Side-chain replacements in a minibinder against RecR

The target is the Toprim domain of recombination protein RecR from Chlamydia abortus.

Target sequence: SILCIVATPKDIFSLERSQIFQGHYYVLGALLSPITGRHIDAERMHLLKQRIEFLKPKEIILALDATLEGDATALFLKQELSHSSASVSRLALGLP

Starting binder sequence: NNKTFEEIVVELVEAVVKKIKKNPKLKKKFAEKVLDEFIKELGYELDAEEKKFTLRIVLKLLPN

Co-folded model of the target and the binder:
């Protein structure tokens, strides 16, 4: 089973049009911003981890744009989820 | 009539998921009925393939 983490519901539309994978989605909403100092708070991380524990996916895909915020968020999540038994990989959106 | 298919899908998905998450008695099996109600309420016309596509996204966002 695959859990695909995206920033917005719009990203899901693009991924579903392509029919790249079969799995579930999770929408993060606001991303980390190195410029403004925005972070993913503990409550939001808890909710994501709860979803992961419920689904028990074998693979987590970080489907985030190749932007400063997307890269920062992907790096943070890869670290936060590094102790999970699921493999964590990155799909950089918005690239040709 | 001024919205793209993408905009319509995003709006419907957000509405359906929000409604189901706010109401714990509404289970994943009611997702299509809830979607049909929002399509009618918002005045959109979706063919069978468009509705299937939209519902698929809704189901993949719901925990159960």
């Amino acid at each position: 089973s695959i859990l695909c983490i995206v920033a917005t519901p719009k990203d899901i539309f693009s991924l579903e049009r392509s029919q790249i994978f079969q799995g579930h989605y999770y929408v993060l909403g606001a991303l980390l911003s190195p410029i403004t100092g925005r972070h993913i708070d503990a409550e939001r991380m808890h909710l994501l981890k709860q979803r992961i524990e419920f689904l028990k996916p074998k693979e987590i895909i970080l489907a985030l744009d190749a932007t400063l915020e997307g890269d920062a968020t992907a790096l943070f999540l890869k670290q936060e989820l590094s102790h999970s038994s699921a493999s964590v990989s990155r799909l950089a959106l918005g690239l040709p | 009539n001024n919205k793209t298919f993408e905009e319509i899908v995003v709006e419907l998905v957000e509405a359906v998921v929000k409604k189901i998450k706010k109401n714990p008695k509404l289970k994943k099996k009611f997702a299509e009925k809830v979607l049909d109600e929002f399509i009618k309420e918002l005045g959109y016309e979706l063919d069978a393939e468009e509705k299937k596509f939209t519902l698929r996204i809704v189901l993949k966002l719901l925990p159960n």

All structures here are modeled, so every effect on binding is a prediction rather than a measurement.

In round 1, the interaction made by the F53L/L61F/L62Q variant is predicted to lose strength against the running best, the starting design. In the binder's third helix, Phe53 originally rests against target Phe13, Glu16 and Arg17, while Leu61 meets target Ile12 and Tyr25 and makes a backbone hydrogen bond to target Arg51. Binder Leu62, in the following loop, only grazes target His24 and Arg51. The variant cannot be placed reliably on the target. Shrinking one packed side chain and enlarging another may spoil the fit, but their effects cannot be separated. The starting design stays.

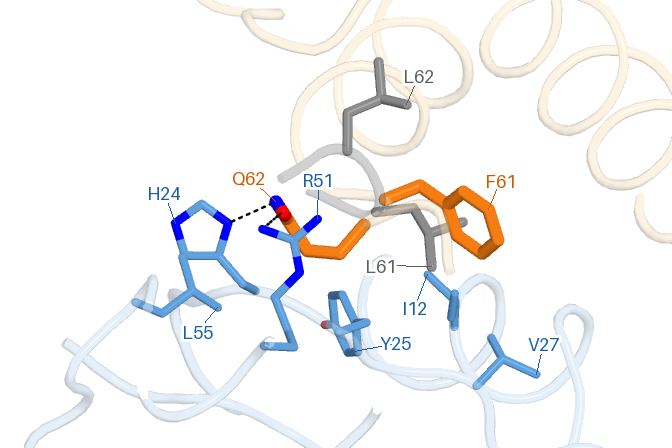
L62Q and L61F, with old side chains in gray, new ones in orange, and target residues including Ile12, His24, Tyr25 and Arg51 in blue. Here and below, any dashes link polar atoms that lie close in one sampled model; only those that persist from model to model count as bonds in the text.

In round 2, the E50R/P63I variant is predicted to bind the target far more avidly than the running best. Pro63, in the binder's terminal loop, only brushes target Arg51, Phe54 and Leu55, whereas Ile63 packs against them. Binder Val10 also gains contact with target Lys10. Position 50, in the binder's third helix, has no stable contact as either glutamate or arginine. Better coverage of a largely hydrophobic patch is a plausible explanation, although the charge reversal could contribute. Both replacements are carried forward.

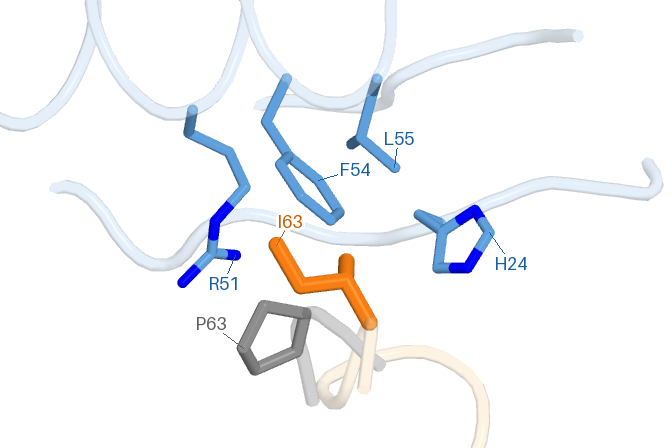
P63I beside target His24, Arg51, Phe54 and Leu55.

In round 3, with V17I/I63L in place, the binder is expected to underperform the running best. Position 17, in the binder's first helix, makes no lasting contact before or after, and Leu63 lies against target Arg51, Phe54 and Leu55 as Ile63 does. Binder Leu61 gains a backbone hydrogen bond to target Arg51, and binder Lys21 no longer sits close to that arginine's like charge. These contacts do not explain the decline. Neither replacement is kept.

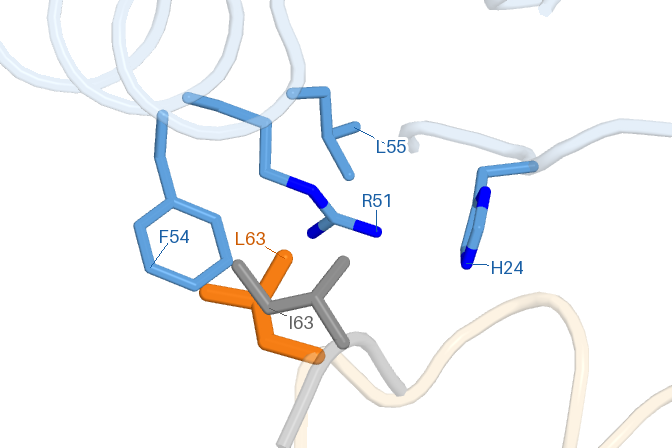
I63L with target His24, Arg51, Phe54 and Leu55.

In round 4, the binder is changed by F5L/R56Y/K60Q, and what follows is a large predicted impairment of binding. In the running best, Phe5 of the first helix touches target Phe13, while Arg56 and Lys60 of the third helix form salt bridges with target Glu16. Lys60 also lies against target Tyr25, and their backbones share a hydrogen bond. The variant has no dependable pose. Tyrosine and glutamine cannot supply the positive charge that complements Glu16, which may explain the loss, as may the missing ring at binder position 5. The replacements are dropped.

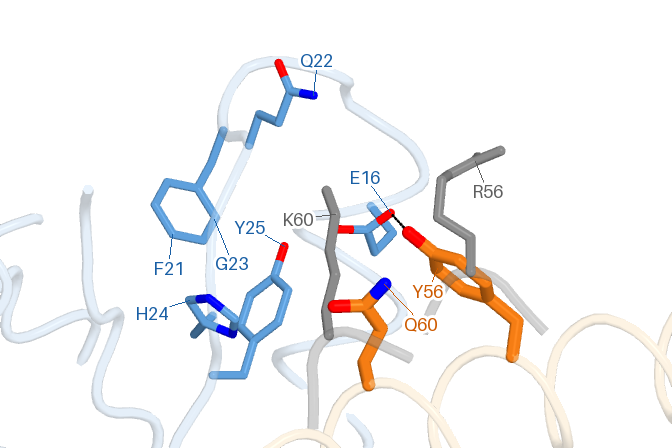
K60Q and R56Y near target Glu16 and the stretch from Phe21 to Tyr25.

In round 5, F5M/I63L is predicted to strongly disfavor complex formation relative to the running best. The replacements alter the binder's contact with target Phe13 at position 5 and with target Arg51, Phe54 and Leu55 at position 63, and the resulting arrangement is too uncertain to read. Flexible methionine may be a poor substitute for an aromatic ring against Phe13, though its effect is not isolated. The running best stands.

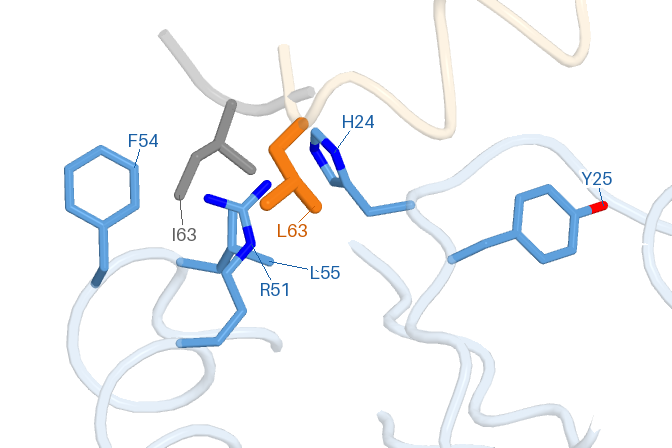
I63L among target His24, Tyr25, Arg51, Phe54 and Leu55.

In round 6, the E6D/V9F variant's affinity for the target is estimated to be far lower than that of the running best. In the binder's first helix, Glu6 lies along target Lys10 and Phe13, and Val9 meets the same phenylalanine. No trustworthy complex emerges for the variant. Aspartate keeps the charge but has less reach, while phenylalanine needs much more room than valine, so lost packing or crowding could be responsible. Both replacements are discarded.

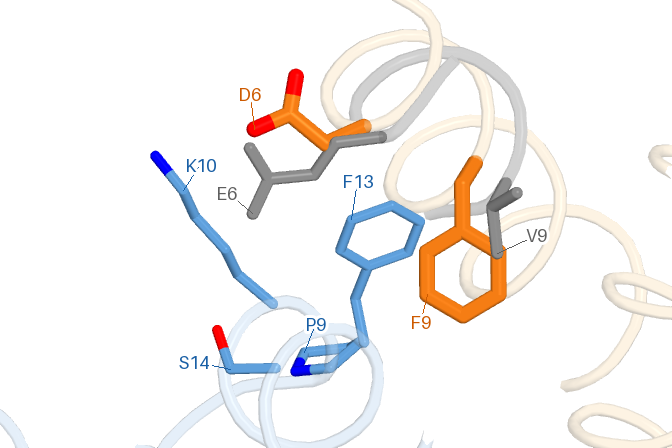
E6D and V9F near target Pro9, Lys10, Phe13 and Ser14.

In round 7, the modeled interaction of the E6F/I63E variant loses a great deal of strength against the running best. A bulky ring replaces the binder glutamate beside target Lys10 and Phe13, and a carboxylate replaces the isoleucine on target Arg51, Phe54 and Leu55. The new contacts are unresolved. Despite the nearby arginine, a charged group at binder position 63 may suit this mostly nonpolar patch poorly, and the ring at position 6 may not fit either. Neither is retained.

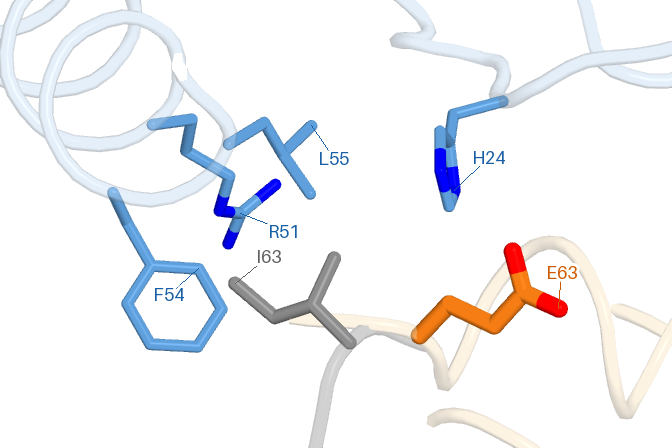
I63E beside target His24, Arg51, Phe54 and Leu55.

In round 8, the V17I/L59K variant is expected to bind slightly more avidly than the running best. Binder position 17 again has no stable contact with either side chain, and position 59, in the third helix, only skims target His24 as leucine or lysine. The contacts offer no reason for the small gain. Both replacements join the running best.

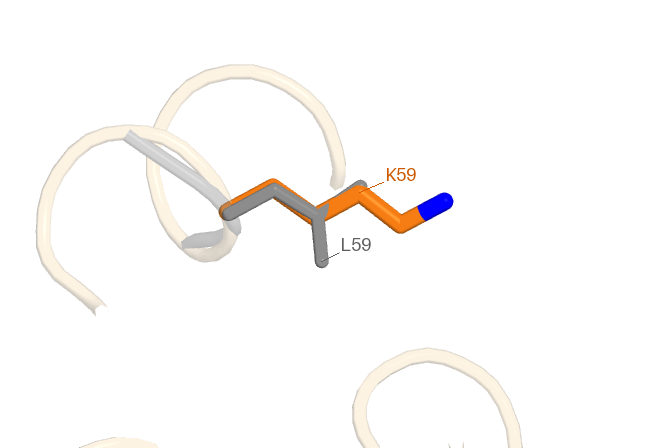
L59K, with no target residue close enough to be drawn.

In round 9, with F5M/I20L in place, the binder is predicted to fall far short of the running best. Both positions are in the binder's first helix, where Phe5 contacts target Phe13 and Ile20 has no persistent target partner. The variant cannot be positioned with confidence. Every variant lacking Phe5 so far fares much worse, suggesting that the aromatic pairing matters, although each carries other changes too. These replacements are set aside.

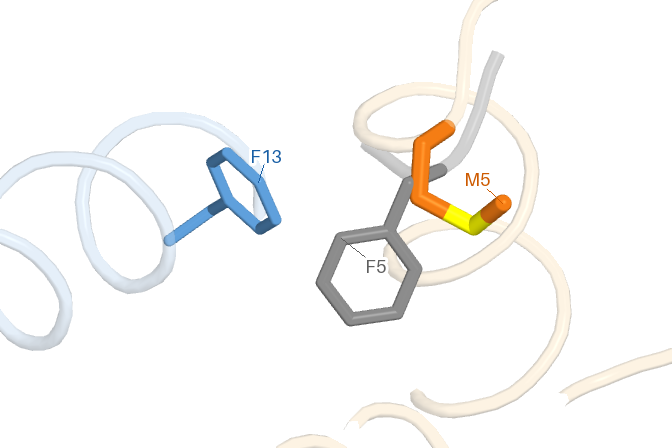
F5M next to target Phe13.

In round 10, the binder is changed by E6V/K60E, and the computed result is severely impaired binding. Valine shortens the binder side chain that lies along target Lys10 and Phe13, and glutamate reverses the charge of the lysine paired with target Glu16. The model gives no reliable new contacts. Repulsion from Glu16 is a reasonable inference, with poorer packing at binder position 6 another possibility. The running best is unchanged.

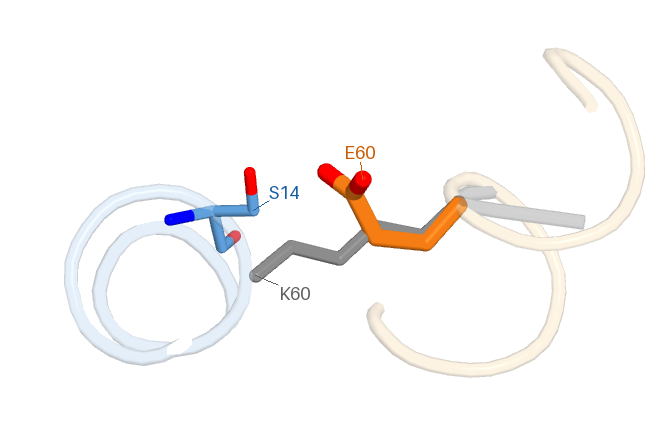
K60E with target Ser14, the old binder laid onto the new pose.

In round 11, K21E/F30E/I63L is predicted to strongly favor complex formation relative to the running best. Lys21, in the binder's first helix, holds a positive charge near target Arg51, whereas Glu21 forms a salt bridge with target Arg44 and packs against target Leu47. Position 30, in the binder's second helix, has no stable target contact either way, and Leu63 keeps the contacts with target Arg51, Phe54 and Leu55.

Elsewhere, binder Val13 and Ile17 now reach target Pro9 and Val27 respectively, and binder Pro24 gains a backbone hydrogen bond to target Arg51. Binder Glu14 loses contact with target Pro9, and binder Leu61 with target Ile12. Turning repulsion into attraction at an arginine-bearing surface plausibly helps, but no single replacement can take the credit. All three are carried forward.

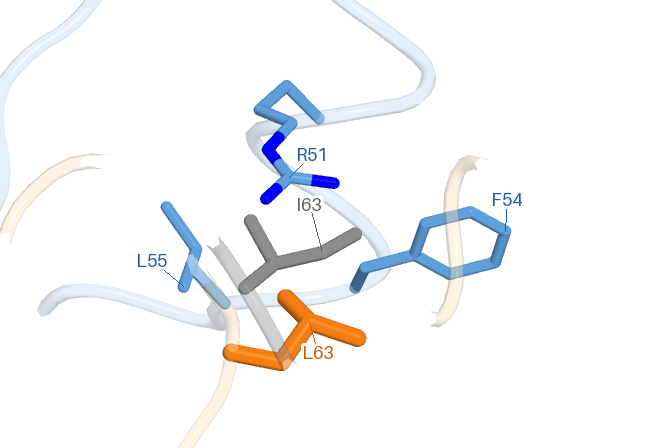
I63L against target Arg51, Phe54 and Leu55.

In round 12, the E6M/V9H/K60W variant's affinity is estimated to be much lower than that of the running best. Before the change, binder Lys60 pairs with target Glu16, packs against target Gly23 and Tyr25, and hydrogen-bonds to the target backbone at Phe21 and Tyr25. No clear binding mode is found afterward. Tryptophan lacks the slender, charged tip that seems to suit this site, and the other replacements may disturb packing around target Phe13. None is kept.

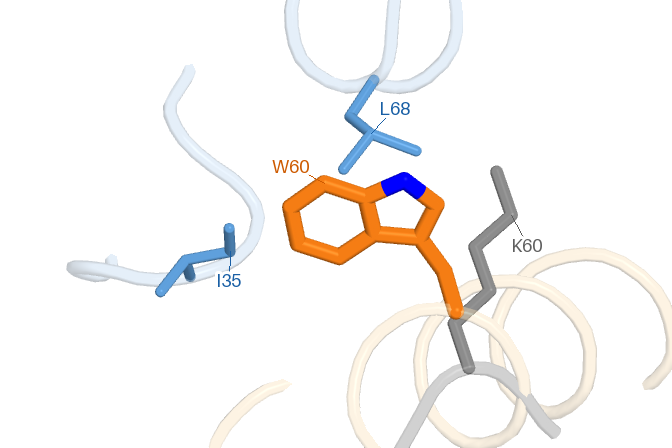
K60W with target Ile35 and Leu68, the old binder laid onto the new pose.

In round 13, the interaction made by the V9L/K60Y variant is predicted to be far weaker than that of the running best. Leucine adds bulk where binder Val9 meets target Phe13, and tyrosine removes a charged partner of target Glu16. The variant's placement is again uncertain. The result fits a preference for lysine at binder position 60, a small residue at position 9, or both. The replacements are dropped.

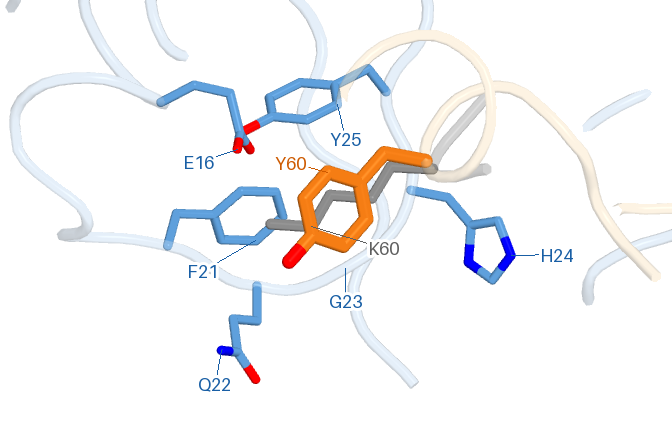
K60Y near target Glu16 and the stretch from Phe21 to Tyr25.

In round 14, the E21K/L63P variant is expected to bind less avidly than the running best. Both binder positions return to their starting residues. Lys21 loses the glutamate's contacts with target Arg44 and Leu47. Pro63 touches target Arg51 and makes a backbone hydrogen bond to it, but gives up target Phe54 and Leu55. Binder Leu62 and Asn64 gain contacts with Arg51 and Phe54 respectively as binder Pro24 and Lys25 lose theirs, and binder Lys60 loses its packing against target Glu16. The decline supports the value of Glu21, Leu63 or both, and they stay in place.

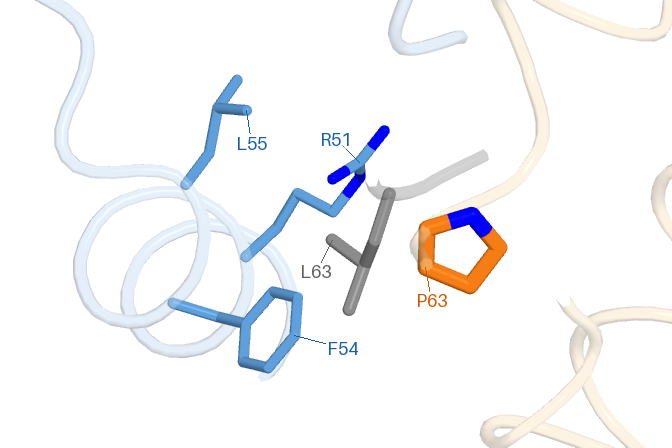
L63P beside target Arg51, Phe54 and Leu55.

The best design overall is the one from round 11. It carries V17I/K21E/F30E/E50R/L59K/P63L, has a confidently modeled interface, and is predicted to bind far better than the starting design.

Final binder sequence: NNKTFEEIVVELVEAVIKKIEKNPKLKKKEAEKVLDEFIKELGYELDAERKKFTLRIVKKLLLN

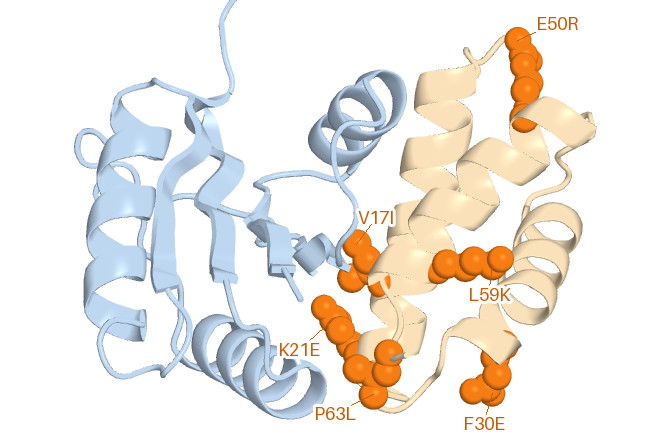
The whole final complex, with the target in pale blue, the binder in pale orange, and side chains that differ from the start as orange spheres.

The predictions favor a binder that surrounds target Phe13 with aromatic Phe5 and Phe53, compact Val9 and the long side chain of Glu6. They also favor positive side chains at binder positions 56 and 60 facing target Glu16, with Lys60 reaching the nearby target backbone. Aliphatic binder residues at 10, 13, 17, 57 and 61 cover target Pro9, Ile12, Tyr25 and Val27. The large predicted gains come with isoleucine or leucine at binder position 63, against target Arg51, Phe54 and Leu55, and with glutamate at position 21, beside target Arg44. Leucine is not shown to be better than isoleucine at 63, and the replacements at 30, 50 and 59 have no clear interface role.

On the binder, the predictions argue against losing the ring at 5, replacing Glu6, enlarging Val9, removing the positive charge at 60, and using lysine at 21 or proline or glutamate at 63. Every round changes several residues together, so each of these preferences is an inference.